Side-chain substitutions in a minibinder facing a glutamate-rich site

A surface crowded with glutamates poses a chemical problem: carboxylates are costly to pull out of water, yet a binder must reach among them to touch the few nonpolar side chains. The site here, a helix and nearby loops, belongs to the bifunctional nicotinamide mononucleotide adenylyltransferase/ADP-ribose pyrophosphatase from Pseudomonadota. Every structure and binding effect described here is computed, not measured.

Target sequence: MNYPRVGIGVLIFNNNKLLLGQRLGEHGHLTWGPPGGHLELGETFEMCAIRETQEETGLIISSPKVVAITNDVFDKERKHYVSIFLKAEYPSNQAIHIMEHDKVISWQWFSLHSLPEPLFLPLEHLIQEGYFMHNKGVTQYSSY

Starting minibinder, 69 residues: MSPEARRLIRRLRQFARALREVYPDDPERRARGLRAFLRTALRRLGDNPPDRRAFLAAFRRVLRAARRR

Co-folded model of the target and the binder:
């Protein structure tokens, strides 16, 4: 792999809880991360966020907004991603499904004060950079 | 058509509506997003001519609607 890839992570919030799934795959295996995936040719970040969220959870989000970028080197897996995080609100009239059983074990809601371990590296980096440190959780971050 | 193709067509229509909300005044971006969706959907359907034909028919209709200003 000669170049970094672009990844999309979608931070979906419901009453200050974040949607996370336990990952299955070549990188981040068994770590907890948001819905997301690779940016495909021709997509905007928002298009990718909507598509990946639907593919993995069945949820149809609207108006996702870019809120952060992390630079994530997975040394052991020899992978490198620039991860673009978008924020979206949970569409409360929709059920969450495990749409891709070979990629995610389960989807669960977590309080920002009780996040599961281990976290997917890009999400861990996002937290280390203080994204969630601005008072009262995600709502204040998404006020951009 | 198979249950998988029916589900993908339903998702295509939902995705198209979401793109209209995000890009209400940009039919070119809506079309671009739909073409990206097509690419991933065809991989999931594999080589099943009736399913691919049904999906492509729905796609053409949705794409035409998305390009309308």

The binder's first helix lies against target Ile50 and Gln54, while its second runs past target Met47, Arg51 and several glutamates. Each design is made from, and compared with, the template, meaning the best design so far.

R29K is a predicted gain for binding. In the binder's second helix, Arg29 rests on target Met47, whereas lysine touches both Met47 and Thr44. The slimmer side chain may fit more closely while keeping the positive charge. Lys29 enters the template.

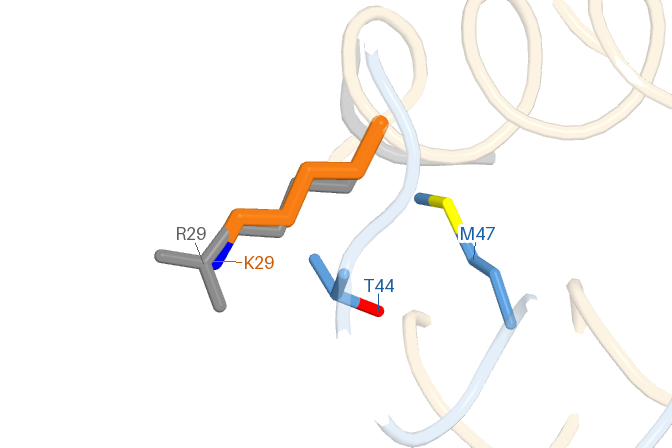
R29K beside target Thr44 and Met47, with the old side chain gray, the new one orange and target residues blue. Dashes in these pictures mark polar contacts in a single prediction; the description keeps to bonds found in a majority of the models.

Next comes F15L, and the resulting binder is predicted to be far looser than the template. Phe15, in the first helix, lies against target Ile50 and Arg51; with leucine, the binder has no reliable placement. Leucine may lack the reach and flat face that this patch needs. The template keeps Phe15.

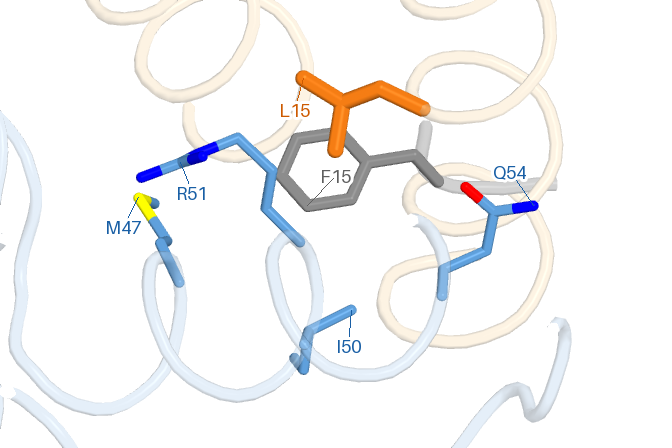
F15L with target Met47, Ile50, Arg51 and Gln54.

The F15W design is classed as strongly affinity-reducing in the prediction. No convincing complex emerges to replace the phenyl ring's contacts with target Ile50 and Arg51. Aromatic character alone seems insufficient, perhaps because the double ring is too bulky. It is set aside.

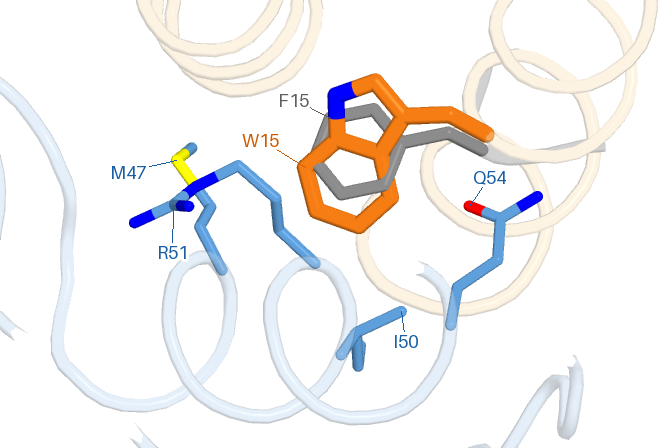
F15W with target Met47, Ile50, Arg51 and Gln54.

The computed affinity conferred by A18T with R43E trails the template's by a wide margin. Binder Ala18 grazes target Ile50 and Ile60, and binder Arg43 forms a salt bridge with target Glu40. The variant cannot be placed with confidence. Threonine may crowd the first helix's contact, or glutamate may repel Glu40, but the two effects cannot be separated. Neither substitution is kept.

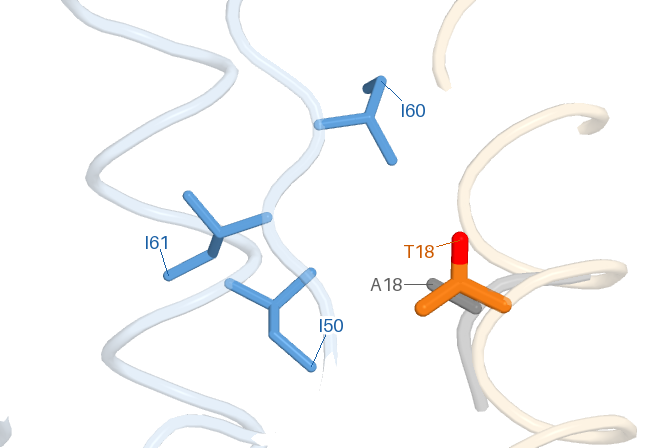
A18T laid onto the earlier design's pose, with target Ile50, Ile60 and Ile61.

After Y23F, G33L, F37L and R43P, predicted affinity is much lower, and the template stands. Binder Tyr23, in a loop, gives up the hydroxyl for hydrogen bonding to target Thr44. In the second helix, Gly33 gains bulk beside target Met47, Phe37 loses the ring that rests on target Arg51, and proline removes the bridge to target Glu40 and may distort the helix. Any of these could explain why no dependable complex appears.

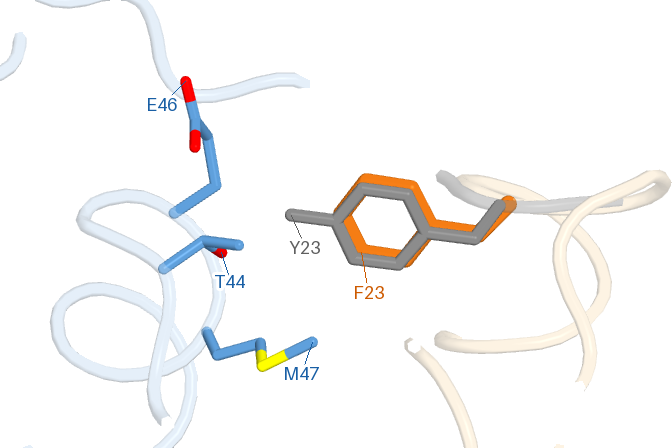
Y23F laid onto the earlier design's pose, with target Thr44, Glu46 and Met47.

A design carrying F15L, K29I, R32V and T40A is expected to be far looser than the template. The original side chains touch target Ile50, Thr44 and Met47, among others, and hydrogen bond to target Glu55 and the Gly42 backbone. The variant finds no clear seat and is dropped. Since F15L is damaging alone, this says little about the other three.

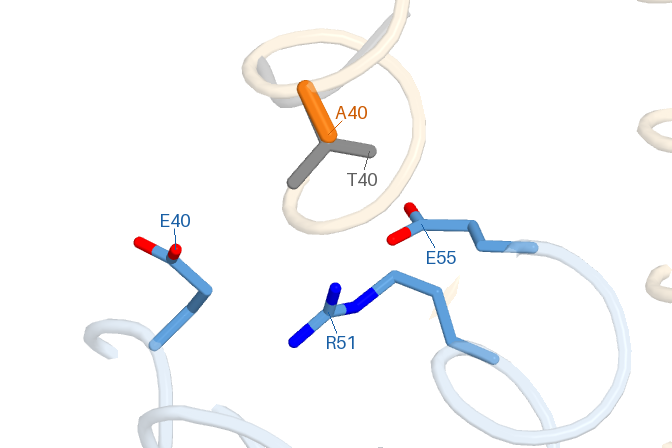
T40A laid onto the earlier design's pose, with target Glu40, Arg51 and Glu55.

T40S with P50A is binding-neutral in the prediction. At binder position 40, serine keeps threonine's hydrogen bond to target Glu55 but loses its packing against Glu40 and Arg51, and binder Phe37 also leaves Arg51. Position 50, in the third helix, has no lasting target contact either way. The lost packing seems to matter little, and the template is unchanged.

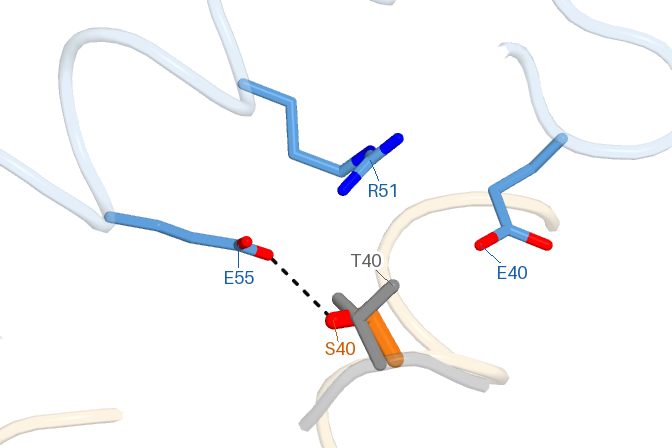
T40S with target Glu40, Arg51 and Glu55.

When A36D is evaluated, the modelled binder is much looser than the template. Ala36, in the second helix, sits against target Glu43, and the aspartate design has no settled position. A carboxylate here would probably be repelled by target Glu43 and nearby Glu40. Alanine stays.

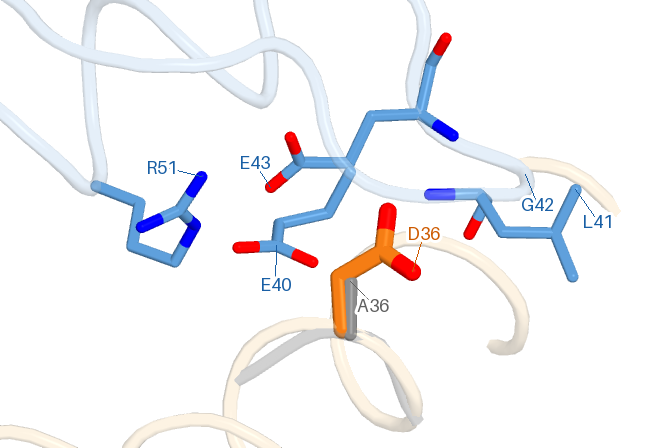
A36D laid onto the earlier design's pose, with target Glu40, Leu41, Gly42, Glu43 and Arg51.

The pair F15Y and R61V is classed as affinity-enhancing by prediction. Binder Tyr15 lies on target Ile50 and Arg51 just as phenylalanine does, while position 61, in the third helix, makes no steady contact before or after. The contacts do not explain the gain, though a single six-membered ring appears to suit position 15. Both substitutions join the template.

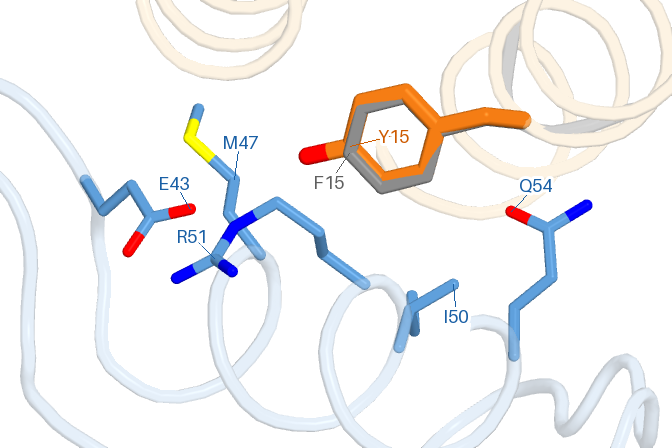
F15Y with target Glu43, Met47, Ile50, Arg51 and Gln54.

The predicted affinity conferred by Q14Y falls far short of the template's. Gln14, in the first helix, hydrogen bonds to target Gln54 and leans on Ile60. Tyrosine keeps only the Ile60 contact. Although binder Thr40 picks up a hydrogen bond to target Glu55, the pairing of glutamines appears to be worth more, and Gln14 remains.

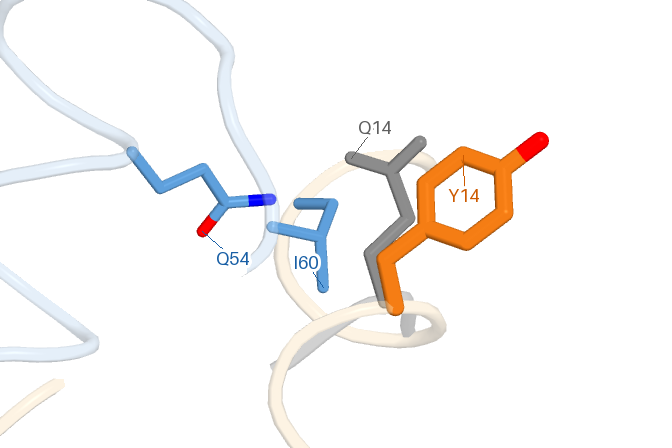
Q14Y with target Gln54 and Ile60.

After R11M, modelled affinity is higher. This first-helix position keeps its backbone hydrogen bond and packing with target Gln54, and methionine also touches Glu55. Elsewhere, binder Tyr15 gains a hydrogen bond to the backbone of target Met47, and binder Thr40 gains one to target Glu55. The flexible, uncharged side chain may let both helices settle better. Met11 is carried forward.

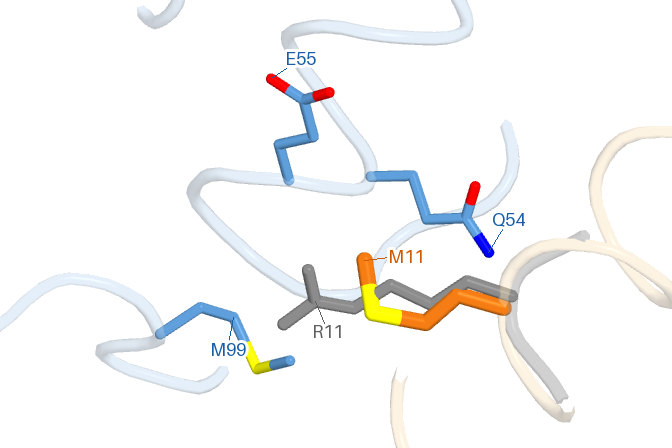
R11M with target Gln54, Glu55 and Met99.

R44V is expected to leave the binder far looser than the template. Arg44, in the second helix, forms a salt bridge with target Glu100, and the valine design yields no trustworthy arrangement. Loss of the charge pair is a plausible cause, as is valine's poor fit to helices. Arg44 is retained.

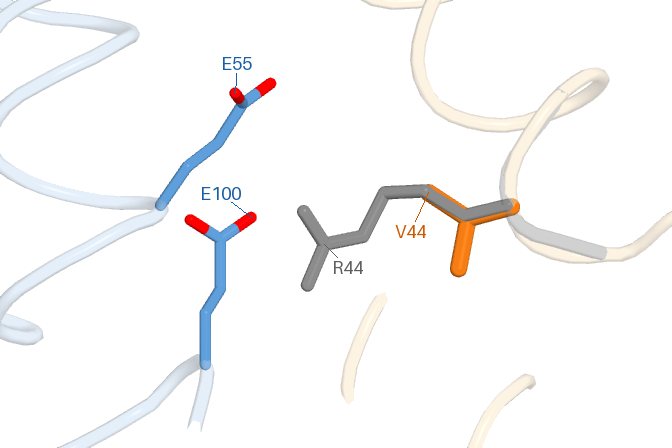
R44V laid onto the earlier design's pose, with target Glu55 and Glu100.

R39K is neutral for predicted binding. Arg39, also in the second helix, rests on target Leu41 and hydrogen bonds to its backbone. Lysine instead forms a salt bridge with target Glu40. One interaction seems to pay for the other, and the template keeps arginine.

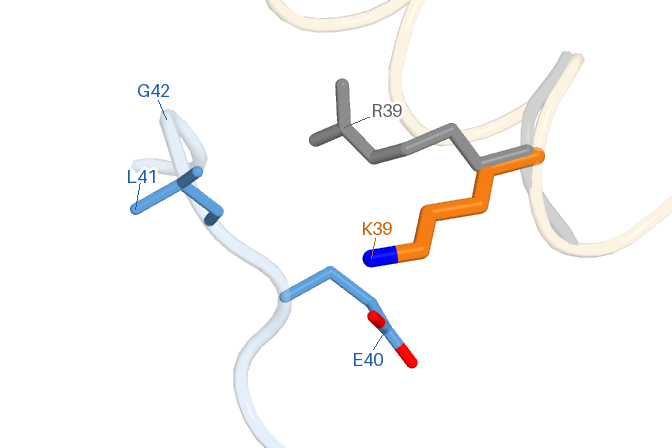
R39K with target Glu40, Leu41 and Gly42.

R7L, V22L, A36V and T40R are evaluated together, and the result is a tighter predicted binder than the template. In the first helix, Leu7 keeps arginine's contact with target Met99, and Leu22 reaches target Glu46 where valine only brushes Ile50. In the second, Val36 adds target Glu40 to the existing Glu43 contact. Binder Arg40 replaces threonine's hydrogen bond with salt bridges to target Glu40, Glu52 and Glu55, despite lying against the like-charged Arg51.

There are costs: binder Phe37 leaves target Arg51, and binder Arg43 and Arg44 lose their bridges to target Glu40 and Glu100. The new charge network may outweigh these losses, but no substitution is tested alone. All four enter the template.

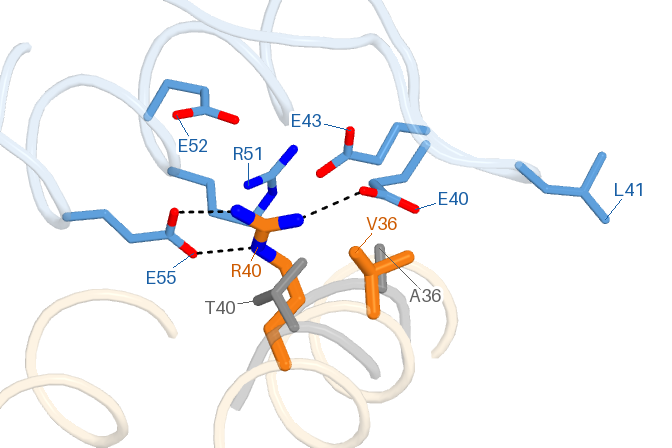
T40R and A36V with target Glu40, Leu41, Glu43, Arg51, Glu52 and Glu55.

The design with Q14N and E21D is computed to be affinity-neutral. Binder Asn14 preserves the hydrogen bond to target Gln54 and the contact with Ile60, suggesting that the amide matters more than its reach. Further along the helix, Asp21 loses glutamate's faint touch on target Ser62, while binder Met11 picks up contact with target Glu55. Neither substitution is adopted.

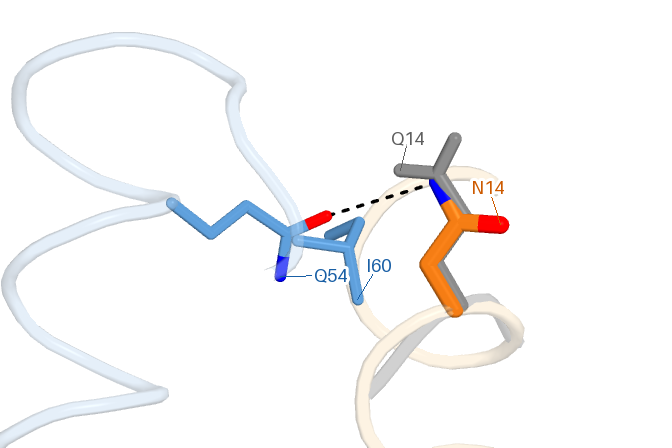
Q14N with target Gln54 and Ile60.

The expected affinity conferred by G33T with R40K lies far below the template's. No credible complex is modelled, and both are discarded. Threonine may crowd target Met47, which binder Gly33 just skims, and lysine may be unable to span target Glu40, Glu52 and Glu55 as arginine's broad guanidinium does. Either or both could be responsible.

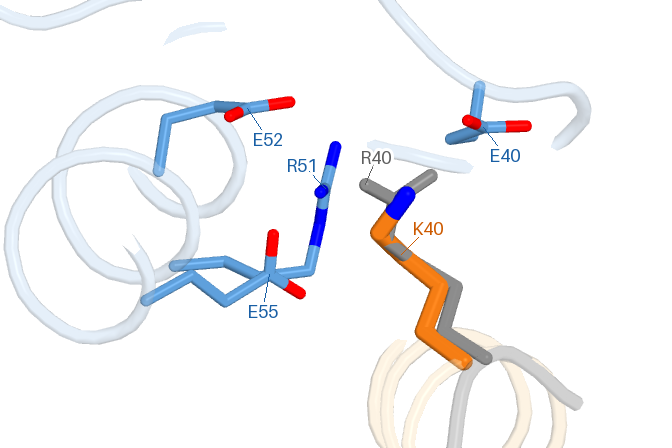
R40K with target Glu40, Arg51, Glu52 and Glu55.

The best design overall carries R7L, R11M, F15Y, V22L, R29K, A36V, T40R and R61V. It is predicted to bind far better than the start, with a confidently modelled interface.

Final sequence: MSPEARLLIRMLRQYARALRELYPDDPEKRARGLRVFLRRALRRLGDNPPDRRAFLAAFRVVLRAARRR

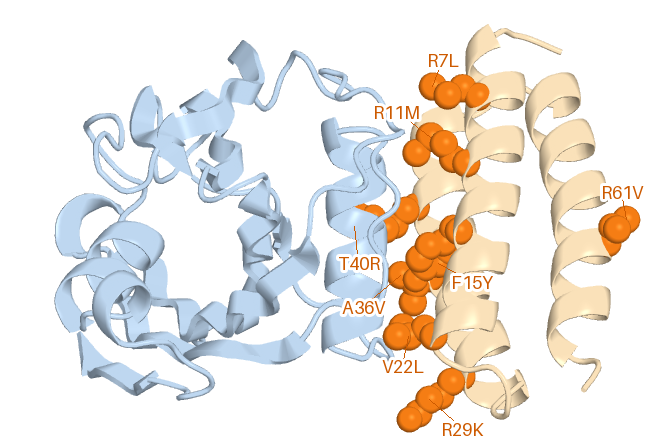
The whole final complex, with the target pale blue, the binder pale orange and side chains that differ from the start as orange spheres.

For this target, the predictions favor a first helix that combines packing with well-placed hydrogen bonds. They favor tyrosine or phenylalanine at binder position 15 over target Ile50 and Arg51, an amide at 14 for target Gln54, and methionine at 11. The best design also has leucines at 7 and 22 and a loop Tyr23 bonded to target Thr44, although their separate contributions are unknown. In the second helix, the predictions favor lysine at 29 against target Met47 and, as part of a combination, a small nonpolar residue at 36 and arginine at 40 among the target's glutamates.

They disfavor leucine or tryptophan at binder position 15, tyrosine at 14, aspartate at 36, and valine at 44 while that arginine bridges to target Glu100. Larger residues at 33, lysine at 40, and glutamate or proline at 43 also merit caution, though they appear only in designs with several substitutions.